Antibody Fv variants against the sensor protein CitS

The binder covered a surface of the sensor protein CitS from Halalkalibacterium halodurans made mainly of beta strands and their adjoining loops. Aspartates and glutamates were spread across this surface, with nonpolar patches among them and a methionine projecting from one loop.

Target sequence: AQTHEFSNKLNTISGFLQLGKIDEAVDFIQKERKIQQEWIHFFIERVNDPTVSAVLLGKISQAQELGIDVDIDPSSQLLTPLQERQQELLVTMIGNLLENAFDALLASGIENKKIYISFTDMGDDFIFEVEDNGPGIPPQLMESIFEEGFSTKEGTHRGFGLALVKKAVHELGGAIFLEEGELGGACFVLTIPKHE

Starting Fv: VH: EVQLVESGGGLVQPGGSLRLSCAASGFTFSIYNIHWVRQAPGKGLEWVARISPSHGYTKYADSVKGRFTISADTSKNTAYLQMNSLRAEDTAVYYCARGGHHWPFDSWGQGTLVTVSS VL: DIQMTQSPSSLSASVGDRVTITCRASQSIYSYVAWYQQKPGKAPKLLIYAASKLESGVPSRFSGSRSGTDFTLTISSLQPEDFATYYCQQFGSWPRTFGQGTKVEIK

Co-folded model of the target and the binder:
Amino acid sequence: AQTHEFSNKLNTISGFLQLGKIDEAVDFIQKERKIQQEWIHFFIERVNDPTVSAVLLGKISQAQELGIDVDIDPSSQLLTPLQERQQELLVTMIGNLLENAFDALLASGIENKKIYISFTDMGDDFIFEVEDNGPGIPPQLMESIFEEGFSTKEGTHRGFGLALVKKAVHELGGAIFLEEGELGGACFVLTIPKHE
Amino acid sequence: EVQLVESGGGLVQPGGSLRLSCAASGFTFSIYNIHWVRQAPGKGLEWVARISPSHGYTKYADSVKGRFTISADTSKNTAYLQMNSLRAEDTAVYYCARGGHHWPFDSWGQGTLVTVSS
Amino acid sequence: DIQMTQSPSSLSASVGDRVTITCRASQSIYSYVAWYQQKPGKAPKLLIYAASKLESGVPSRFSGSRSGTDFTLTISSLQPEDFATYYCQQFGSWPRTFGQGTKVEIK
């Protein structure tokens, strides 16, 4: 029954797209995923990569279900075309950084859970920032958080995300930094050169 | 056509307070960050504070943290800098500038002079 | 904080000269450097952003470049209106920080 309903929804979306009814397809998807219309308009204007847009929208939708308020800096942009490998790794890195923020916030007991995202392609590098208002990272752990298996927390939502991000960003010739966030939590910054 | 106009500068004694205003026009106020940047007489530029008007997120230089408060009123397209516990080293021309989170300061106001002196 | 070390602190040049100003970041900020021009009694004006991109309305005699953490502003043929103080500024990290400035004076 759940699989049959899912297939019907996919057919409906496909039908709208095949008829050239793009706005109707978008409206249907937003309603089914409970995605706000303003997010969709933001991504159409500011993010020229549909795969990156999809990851961000999916994670924003997931955050809403978890009771986490997500804001994106309105001046953010990703209009520069991504090479295939850059896209693959960036999607993975964005997903893992946001999951790390979700996990930190959910474990924290903070009532007013917030994530702030910003990104730019203005220069010769892409920059992505993911900041939360969680507990932050103690200074003595800052290098350790990127080691494989670091989390040491029990459960399936831990372990290897930040190590994977570090490996992925280094493959692209970039870097990841941890900064003290303005929200009082962790602020992870990715920098990725557009060309090596 | 982009304009930022500062006001509220003046002479104040150490320990005093002032409130600066930055009236913005010619652009969509809510999609840019507003910054304060200061310049002591004969000296270079120092970033002071930033606000994202639509979300209210702020950042401060360590030299002013706890003493200065940046705010914005989107209905008036105006940003403010409340400066408390002023010190002689706060003497400077204070500029209002437009930018983004990772965006240069692409428009600047004319500046307003703050003099902290007994 | 990222320190931006700008040199020289001043220079004298004639109209028509090629002028080069350098700025070194204390750690990597990739290409996220801007250059500003400031005339006496006036606000800074953005010239170059993202290390090498020319702001709209800025004459093409201005250019910027990057090599690692070293950034350069070049004025290919100095004009009378170019006598001013120039600042580099990083916008890749918080807090935003500026170089000390370079005063370009007429010889």
């Amino acid at each position: 029954a759940q699989t049959h309903e899912f297939s019907n929804k996919l057919n409906t979306i496909s039908g709208f797209l095949q008829l050239g009814k793009i706005d109707e397809a978008v409206d249907f998807i937003q309603k089914e995923r409970k995605i706000q219309q303003e997010w969709i308009h933001f991504f159409i204007e500011r993010v020229n990569d549909p795969t990156v847009s999809a990851v961000l929208l999916g994670k924003i939708s997931q955050a809403q279900e978890l009771g986490i308020d997500v804001d994106i800096d309105p001046s953010s942009q990703l209009l520069t075309p991504l090479q295939e490998r850059q896209q693959e790794l960036l999607v993975t890195m964005i997903g893992n950084l946001l999951e790390n923020a979700f996990d930190a916030l959910l474990a924290s007991g903070i009532e007013n859970k917030k994530i702030y995202i910003s990104f730019t392609d203005m220069g010769d590098d892409f920059i992505f920032e993911v900041e939360d208002n969680g507990p932050g990272i103690p200074p003595q752990l800052m290098e350790s958080i990127f080691e494989e298996g670091f989390s040491t927390k029990e459960g399936t939502h831990r372990g290897f995300g930040l190590a994977l991000v570090k490996k992925a960003v280094h493959e692209l010739g970039g870097a990841i930094f941890l900064e003290e966030g303005e929200l009082g939590g962790a602020c992870f910054v990715l920098t990725i050169p557009k060309h090596e | 056509e982009v304009q930022l106009v500062e006001s509220g500068g003046g002479l104040v004694q150490p320990g005093g307070s002032l409130r600066l205003s930055c009236a913005a026009s010619g652009f969509t106020f809510s999609i840019y960050n507003i910054h304060w940047v200061r310049q002591a007489p004969g000296k270079g530029l120092e970033w002071v504070a930033r606000i994202s008007p639509s979300h209210g997120y702020t950042k401060y230089a360590d030299s002013v943290k706890g003493r200065f408060t940046i705010s914005a009123d989107t209905s008036k397209n105006t940003a403010y800098l409340q400066m408390n516990s002023l010190r002689a080293e706060d003497t400077a021309v204070y500029y209002c500038a437009r930018g983004g989170h990772h965006w240069p300061f692409d428009s600047w106001g004319q500046g307003t002079l703050v003099t902290v002196s007994s | 904080d990222i320190q931006m070390t700008q040199s020289p602190s001043s220079l004298s040049a004639s109209v028509g000269d090629r002028v080069t100003i350098t700025c070194r970041a204390s750690q990597s900020i990739y290409s996220y450097v801007a250059w500003y021009q400031q005339k006496p009694g006036k606000a800074p004006k953005l010239l170059i952003y993202a290390a090498s991109k020319l702001e709209s309305g800025v004459p093409s005699r201005f250019s910027g470049s990057r090599s690692g953490t070293d950034f350069t502003l070049t004025i290919s043929s100095l004009q009378p209106e170019d006598f001013a103080t120039y600042y580099c500024q990083q916008f890749g990290s918080w807090p935003r920080t500026f170089g000390q400035g370079t005063k370009v004076e007429i010889k």

All structures and effects on binding were computed, not measured, with each verdict reflecting how a structure prediction model rated the interface. Numbering is sequential along each chain and follows no antibody scheme. Binder residues are marked VH or VL, and unmarked residues belong to CitS.

In the starting model, VH Arg50 formed salt bridges with Asp73 and Glu182, while VH His101 and VH His102 in CDR-H3 lay on the strands and hydrogen bonded to Glu129. Side chains from both chains surrounded Met122, and VL Tyr32 hydrogen bonded to the backbone of the same loop. Each round was built on, and compared with, the best design so far, called the reference.

1. With phenylalanine in place of VH Asn33, the Fv was predicted to bind worse. The asparagine, in CDR-H1, had only grazed Asp73, and the mutant gave no reliable pose from which to read new contacts. A large nonpolar ring was plausibly a poor neighbour for a carboxylate, which needs water or hydrogen bond donors around it. The starting design remained the reference.

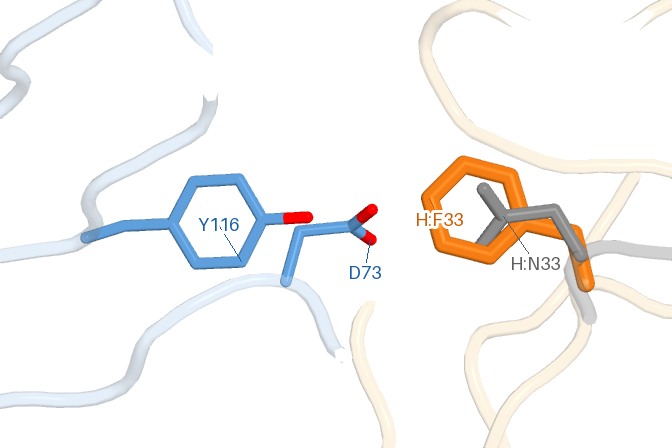
Phenylalanine in place of VH Asn33 near Asp73 and Tyr116, with the old side chain gray, the new one orange and target residues blue. Only one of the repeated predictions is pictured each time, with dashes for its possible hydrogen bonds; only those that persist from model to model count as bonds in the text.

2. Glutamine in place of VH Asn33 improved predicted binding. Like the asparagine, it made only marginal contact with Asp73. Elsewhere, VH His101 came off Asp73 and VL Tyr30 lost its hydrogen bond to Thr191, so the contacts did not explain the gain. Taken with the phenylalanine result, it suggested that extra reach was useful here if the side chain stayed polar. This variant became the reference.

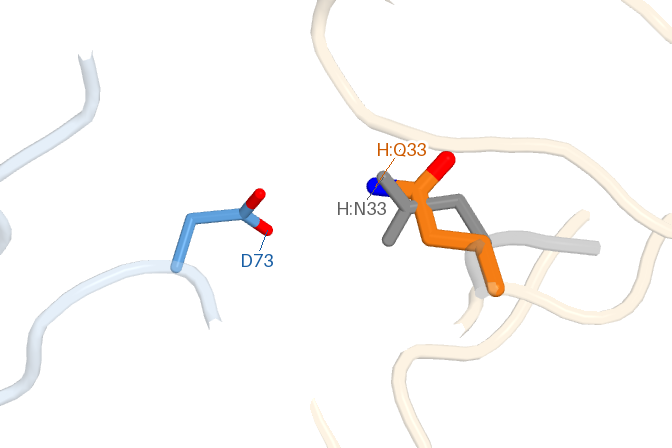
Glutamine in place of VH Asn33, shown with Asp73.

3. Serine in place of VH His102 gave a design predicted to bind far worse. In the reference, this CDR-H3 histidine hydrogen bonded to Ser118 and rested against Phe119 and Thr120. The serine variant could not be placed on the target with confidence. Serine can form hydrogen bonds too, but it probably lacked the length and flat surface with which the imidazole met the strands. The histidine was kept.

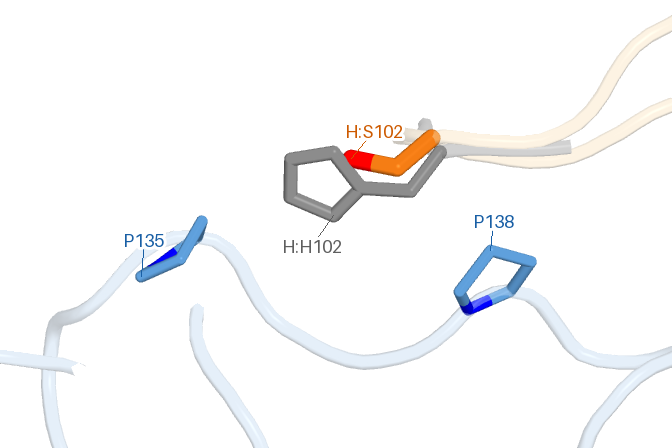
Serine in place of VH His102, with the old binder laid onto the new pose and Pro135 and Pro138 drawn.

4. The variant with asparagine in place of VH Lys59 was predicted to bind far worse. The CDR-H2 lysine had lain against Glu182, and no dependable pose emerged without it. Asparagine is shorter and neutral, so the likely cost was a loss of both reach and positive charge beside an acidic loop. The reference was unchanged.

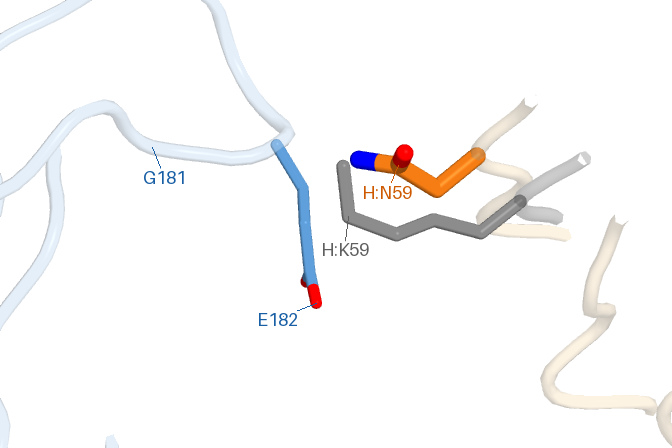
Asparagine in place of VH Lys59, shown with Gly181 and Glu182.

5. Histidine in place of VH Lys59 was combined with lysine in place of VH His102, and predicted binding was far worse. The pair replaced one side chain that met Glu182 and another that met Ser118, Phe119 and Thr120, and the resulting pose was too uncertain to interpret. Histidine is mostly neutral, and a flexible lysine cannot reproduce a ring's packing, so either mutation could have been responsible. Neither was carried forward.

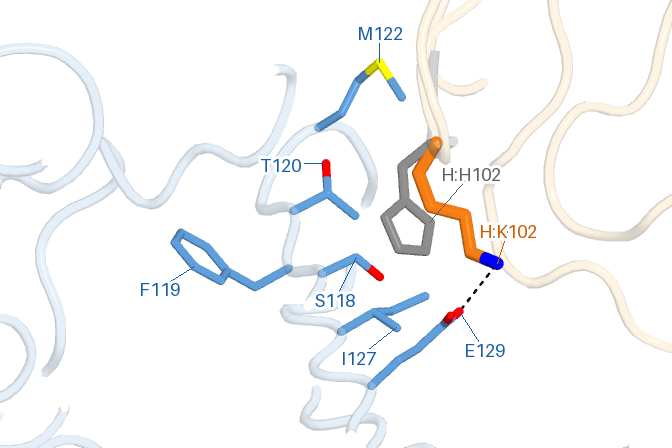
Lysine in place of VH His102, shown with Ser118, Phe119, Thr120, Met122, Ile127 and Glu129.

6. With arginine in place of VH Lys59 and tyrosine in place of VL Gly92, the Fv was predicted to bind better. The arginine kept the lysine's contact with Glu182 and added a salt bridge to it. In CDR-L3, where glycine had made no consistent contact, the tyrosine lay against Ile127 and Phe177 and hydrogen bonded to Thr191. VH His101 also gained a backbone hydrogen bond with Ser75, while VL Ala50 left Met122. Both mutations made chemical sense, one pairing a guanidinium with a carboxylate and the other covering a nonpolar patch, but their contributions could not be separated. Both entered the reference.

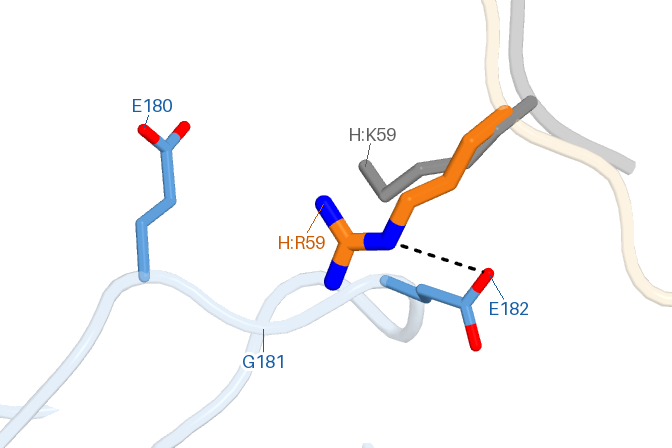
Arginine in place of VH Lys59, shown with Glu180, Gly181 and Glu182.

7. Tyrosine in place of VL Ser93 made predicted binding slightly worse. The CDR-L3 serine had only brushed Glu179, whereas the tyrosine packed against it, and VL Tyr30 regained its hydrogen bond to Thr191. However, the packing of VH Arg59 shifted from Glu182 to Gly181, VH His101 lost its backbone bond with Ser75, and VH His102 no longer rested on Glu129. The ring may have made its local contact at the expense of the VH loops' fit. Serine stayed.

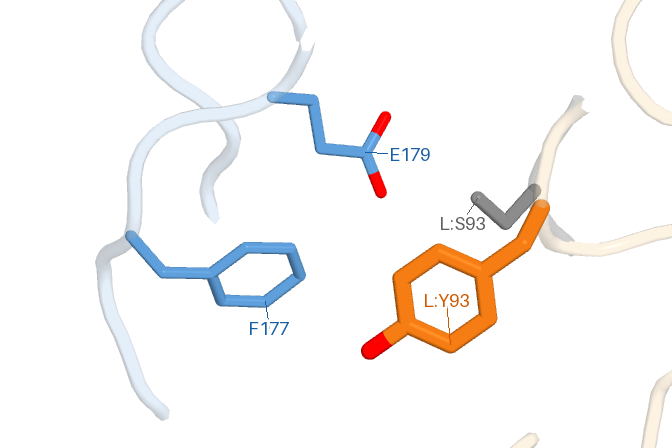
Tyrosine in place of VL Ser93, shown with Phe177 and Glu179.

8. A design carrying tyrosine in place of VH Thr58 was predicted to bind worse. Neither side chain at this CDR-H2 position did more than skim Glu182. Elsewhere, VH Tyr57 reached Lys114, VL Tyr30 bonded to Thr191 and VL Ala50 returned to Met122, while VH His101 lost its bond with Ser75 and VL Ser31 its packing on Asp124. These mixed shifts gave no clear explanation, though the added bulk found no real partner of its own. The mutation was dropped.

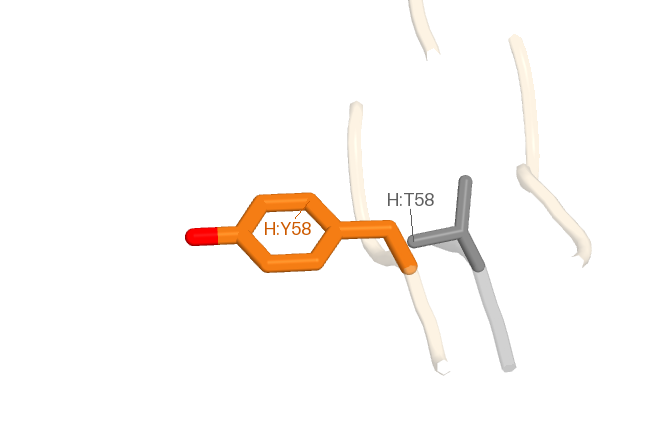
Tyrosine in place of VH Thr58, with no target residue near enough to be drawn.

9. Glutamine in place of VL Phe91 yielded an Fv predicted to bind better. In the reference, this CDR-L3 phenylalanine was only just in touch with Met122, and the glutamine made no persistent target contact. The differences appeared in VH, where VH Arg50 gained a salt bridge with Asp73 and VH His101 gained packing on Phe119 and a backbone hydrogen bond with Thr120. In exchange, VH His101 lost its hydrogen bond to Ser118, VH His102 its packing on Glu129, and VH Pro104 its contact with Met122. The benefit was probably indirect, perhaps through the seating of the neighbouring CDR-H3. This design became the reference.

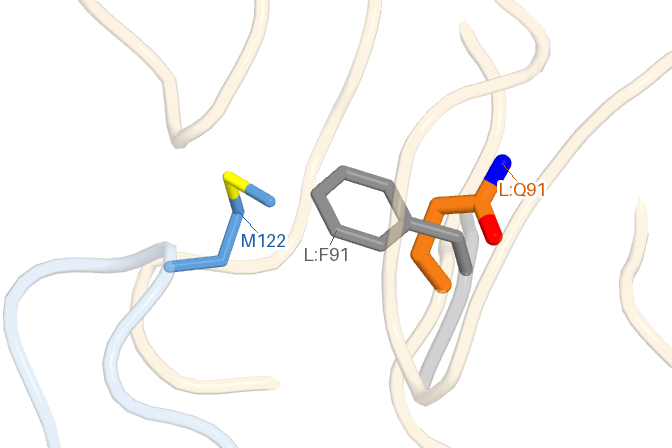
Glutamine in place of VL Phe91, shown with Met122.

10. Asparagine in place of VH His55, together with valine in place of VL Tyr49, left the Fv predicted to bind far worse. The CDR-H2 histidine had covered Asp71 and Pro74, and the framework tyrosine had leaned on Met122. No trustworthy pose was obtained for the double mutant. Exchanging rings for smaller side chains may have thinned the packing in two separate places, although either loss alone might have been enough. Both original residues were retained.

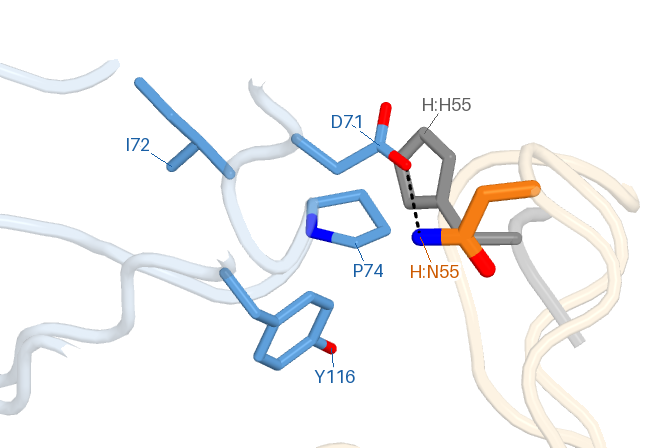
Asparagine in place of VH His55, shown with Asp71, Ile72, Pro74 and Tyr116.

11. With histidine in place of VL Trp94, predicted binding was about the same. Both rings sat at the fringe of the interface in CDR-L3, scarcely reaching Glu179. VH Trp103 moved from Ser75 to Gln77 and VH Pro104 regained Met122, while VH Arg50 lost its salt bridge with Asp73 and VH Arg59 its packing on Glu182. The position seemed to tolerate a smaller ring, but the reference stood.

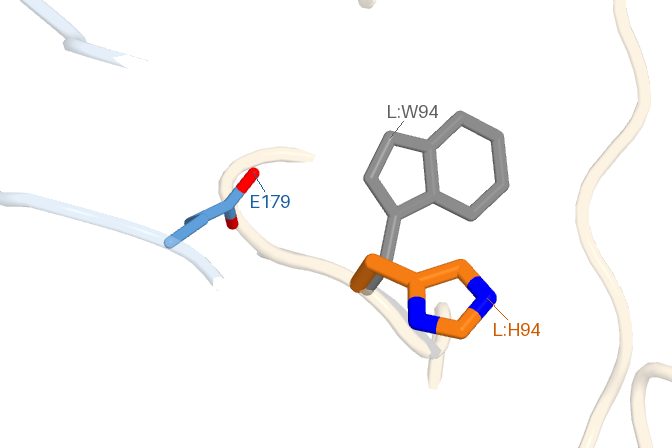
Histidine in place of VL Trp94, shown with Glu179.

12. Tyrosine in place of VH His55 and methionine in place of VH His101 gave a variant predicted to bind about as well as the reference. The tyrosine covered Asp71 and Pro74, as the histidine had. The methionine preserved the backbone bond with Ser75 and the packing on Ser118, and it reached Asp73, but it gave up Phe119, Thr120 and Glu129. Nearby, VH Ser52 switched its hydrogen bond from Asp73 to Tyr116, and VH Arg50 lost its salt bridge with Asp73. Both replacements may have been adequate, or one may have offset the other. Neither was adopted.

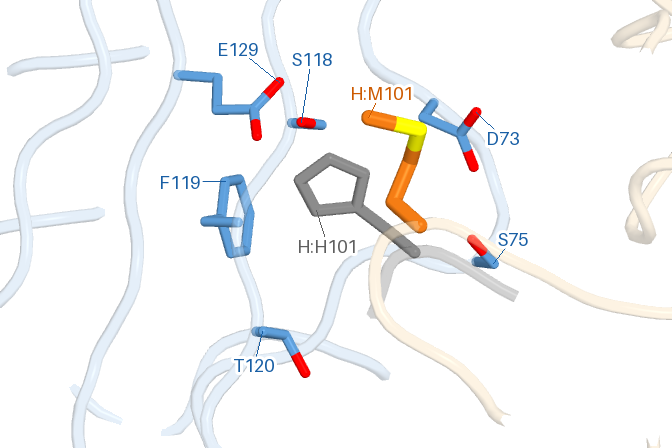
Methionine in place of VH His101, shown with Asp73, Ser75, Ser118, Phe119, Thr120 and Glu129.

13. Phenylalanine in place of VH His101 was paired with arginine in place of VL Tyr32, and the design was predicted to bind far worse. The histidine had lain across Ser118, Phe119, Thr120 and Glu129. The CDR-L1 tyrosine had fitted against Thr120, Met122, Gly123, Asp125 and Ile127, hydrogen bonding to the backbone of Gly123 and Asp125. The mutant had no well-defined pose. Arginine probably could not copy that fit despite the acidic surroundings, and phenylalanine lacks the polar atoms of histidine, but the round isolated neither effect. Both mutations were discarded.

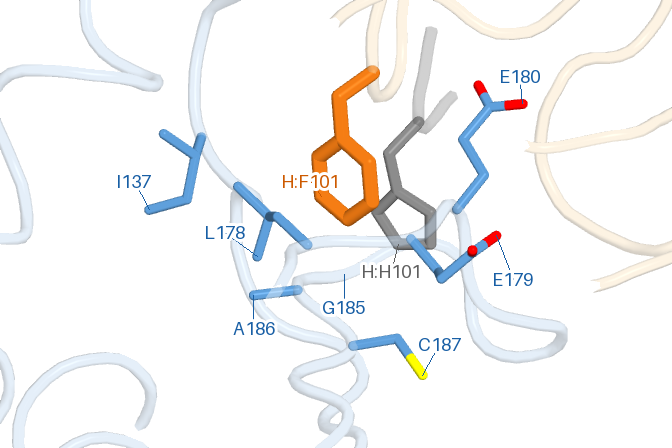
Phenylalanine in place of VH His101, with the old binder laid onto the new pose and target residues including Ile137, Leu178, Glu179 and Glu180 drawn.

14. Lysine in place of VL Tyr30 left predicted binding essentially unchanged. At this CDR-L1 position, lysine lay against Asp125 and Thr191 as the tyrosine had, without forming a salt bridge. VH His101 lost its packing on Glu129, and VL Tyr92 its hydrogen bond to Thr191. A long aliphatic chain apparently could stand in for the ring, with no net gain from the charge. The tyrosine was kept.

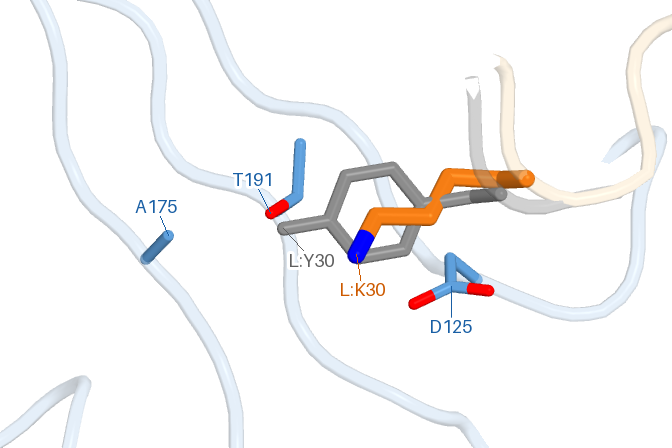
Lysine in place of VL Tyr30, shown with Asp125, Ala175 and Thr191.

The best design overall was that of round 9, carrying VH Gln33, VH Arg59, VL Gln91 and VL Tyr92. It was predicted to bind far better than the starting Fv, and its interface was modelled with moderate confidence.

Final Fv: VH: EVQLVESGGGLVQPGGSLRLSCAASGFTFSIYQIHWVRQAPGKGLEWVARISPSHGYTRYADSVKGRFTISADTSKNTAYLQMNSLRAEDTAVYYCARGGHHWPFDSWGQGTLVTVSS VL: DIQMTQSPSSLSASVGDRVTITCRASQSIYSYVAWYQQKPGKAPKLLIYAASKLESGVPSRFSGSRSGTDFTLTISSLQPEDFATYYCQQQYSWPRTFGQGTKVEIK

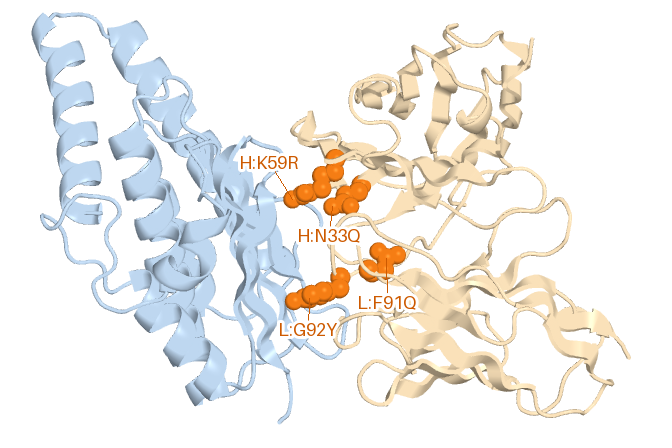
The whole final complex, with CitS pale blue, the binder pale orange and the side chains that differ from the start as orange spheres.

Against the acidic parts of this surface, the predictions favored long side chains that carry positive charge or donate hydrogen bonds. In the final model, VH Arg59 formed salt bridges with Glu131 and Glu182, and VH Lys65 also paired with Glu182. Asp73 was held by a salt bridge from VH Arg50 and by hydrogen bonds from VH Gln33 and VH Ser52.

Across the strands and the Met122 loop, the favored design relied on rings with polar groups. VH His101 and VH His102 lay over the strands around Thr120 and Glu129, VL Tyr32 and VL Tyr49 flanked Met122, and VL Tyr92 covered Ile127 and Phe177 while bonding to Thr191. Of these, only VH His102 was tested by a single mutation. At VH position 55, either histidine or tyrosine could cover Asp71 and Pro74. Glutamine was preferred to phenylalanine at VL position 91, while VL positions 30 and 94 accepted lysine and histidine, respectively, without gain.

The predictions argued against short neutral side chains at VH positions 59 and 102, and against the paired mutations that removed VL Tyr32 or VL Tyr49. They also disfavored adding aromatic bulk where a small polar residue only grazed a carboxylate, plainly at VH positions 33 and 58 and slightly at VL position 93.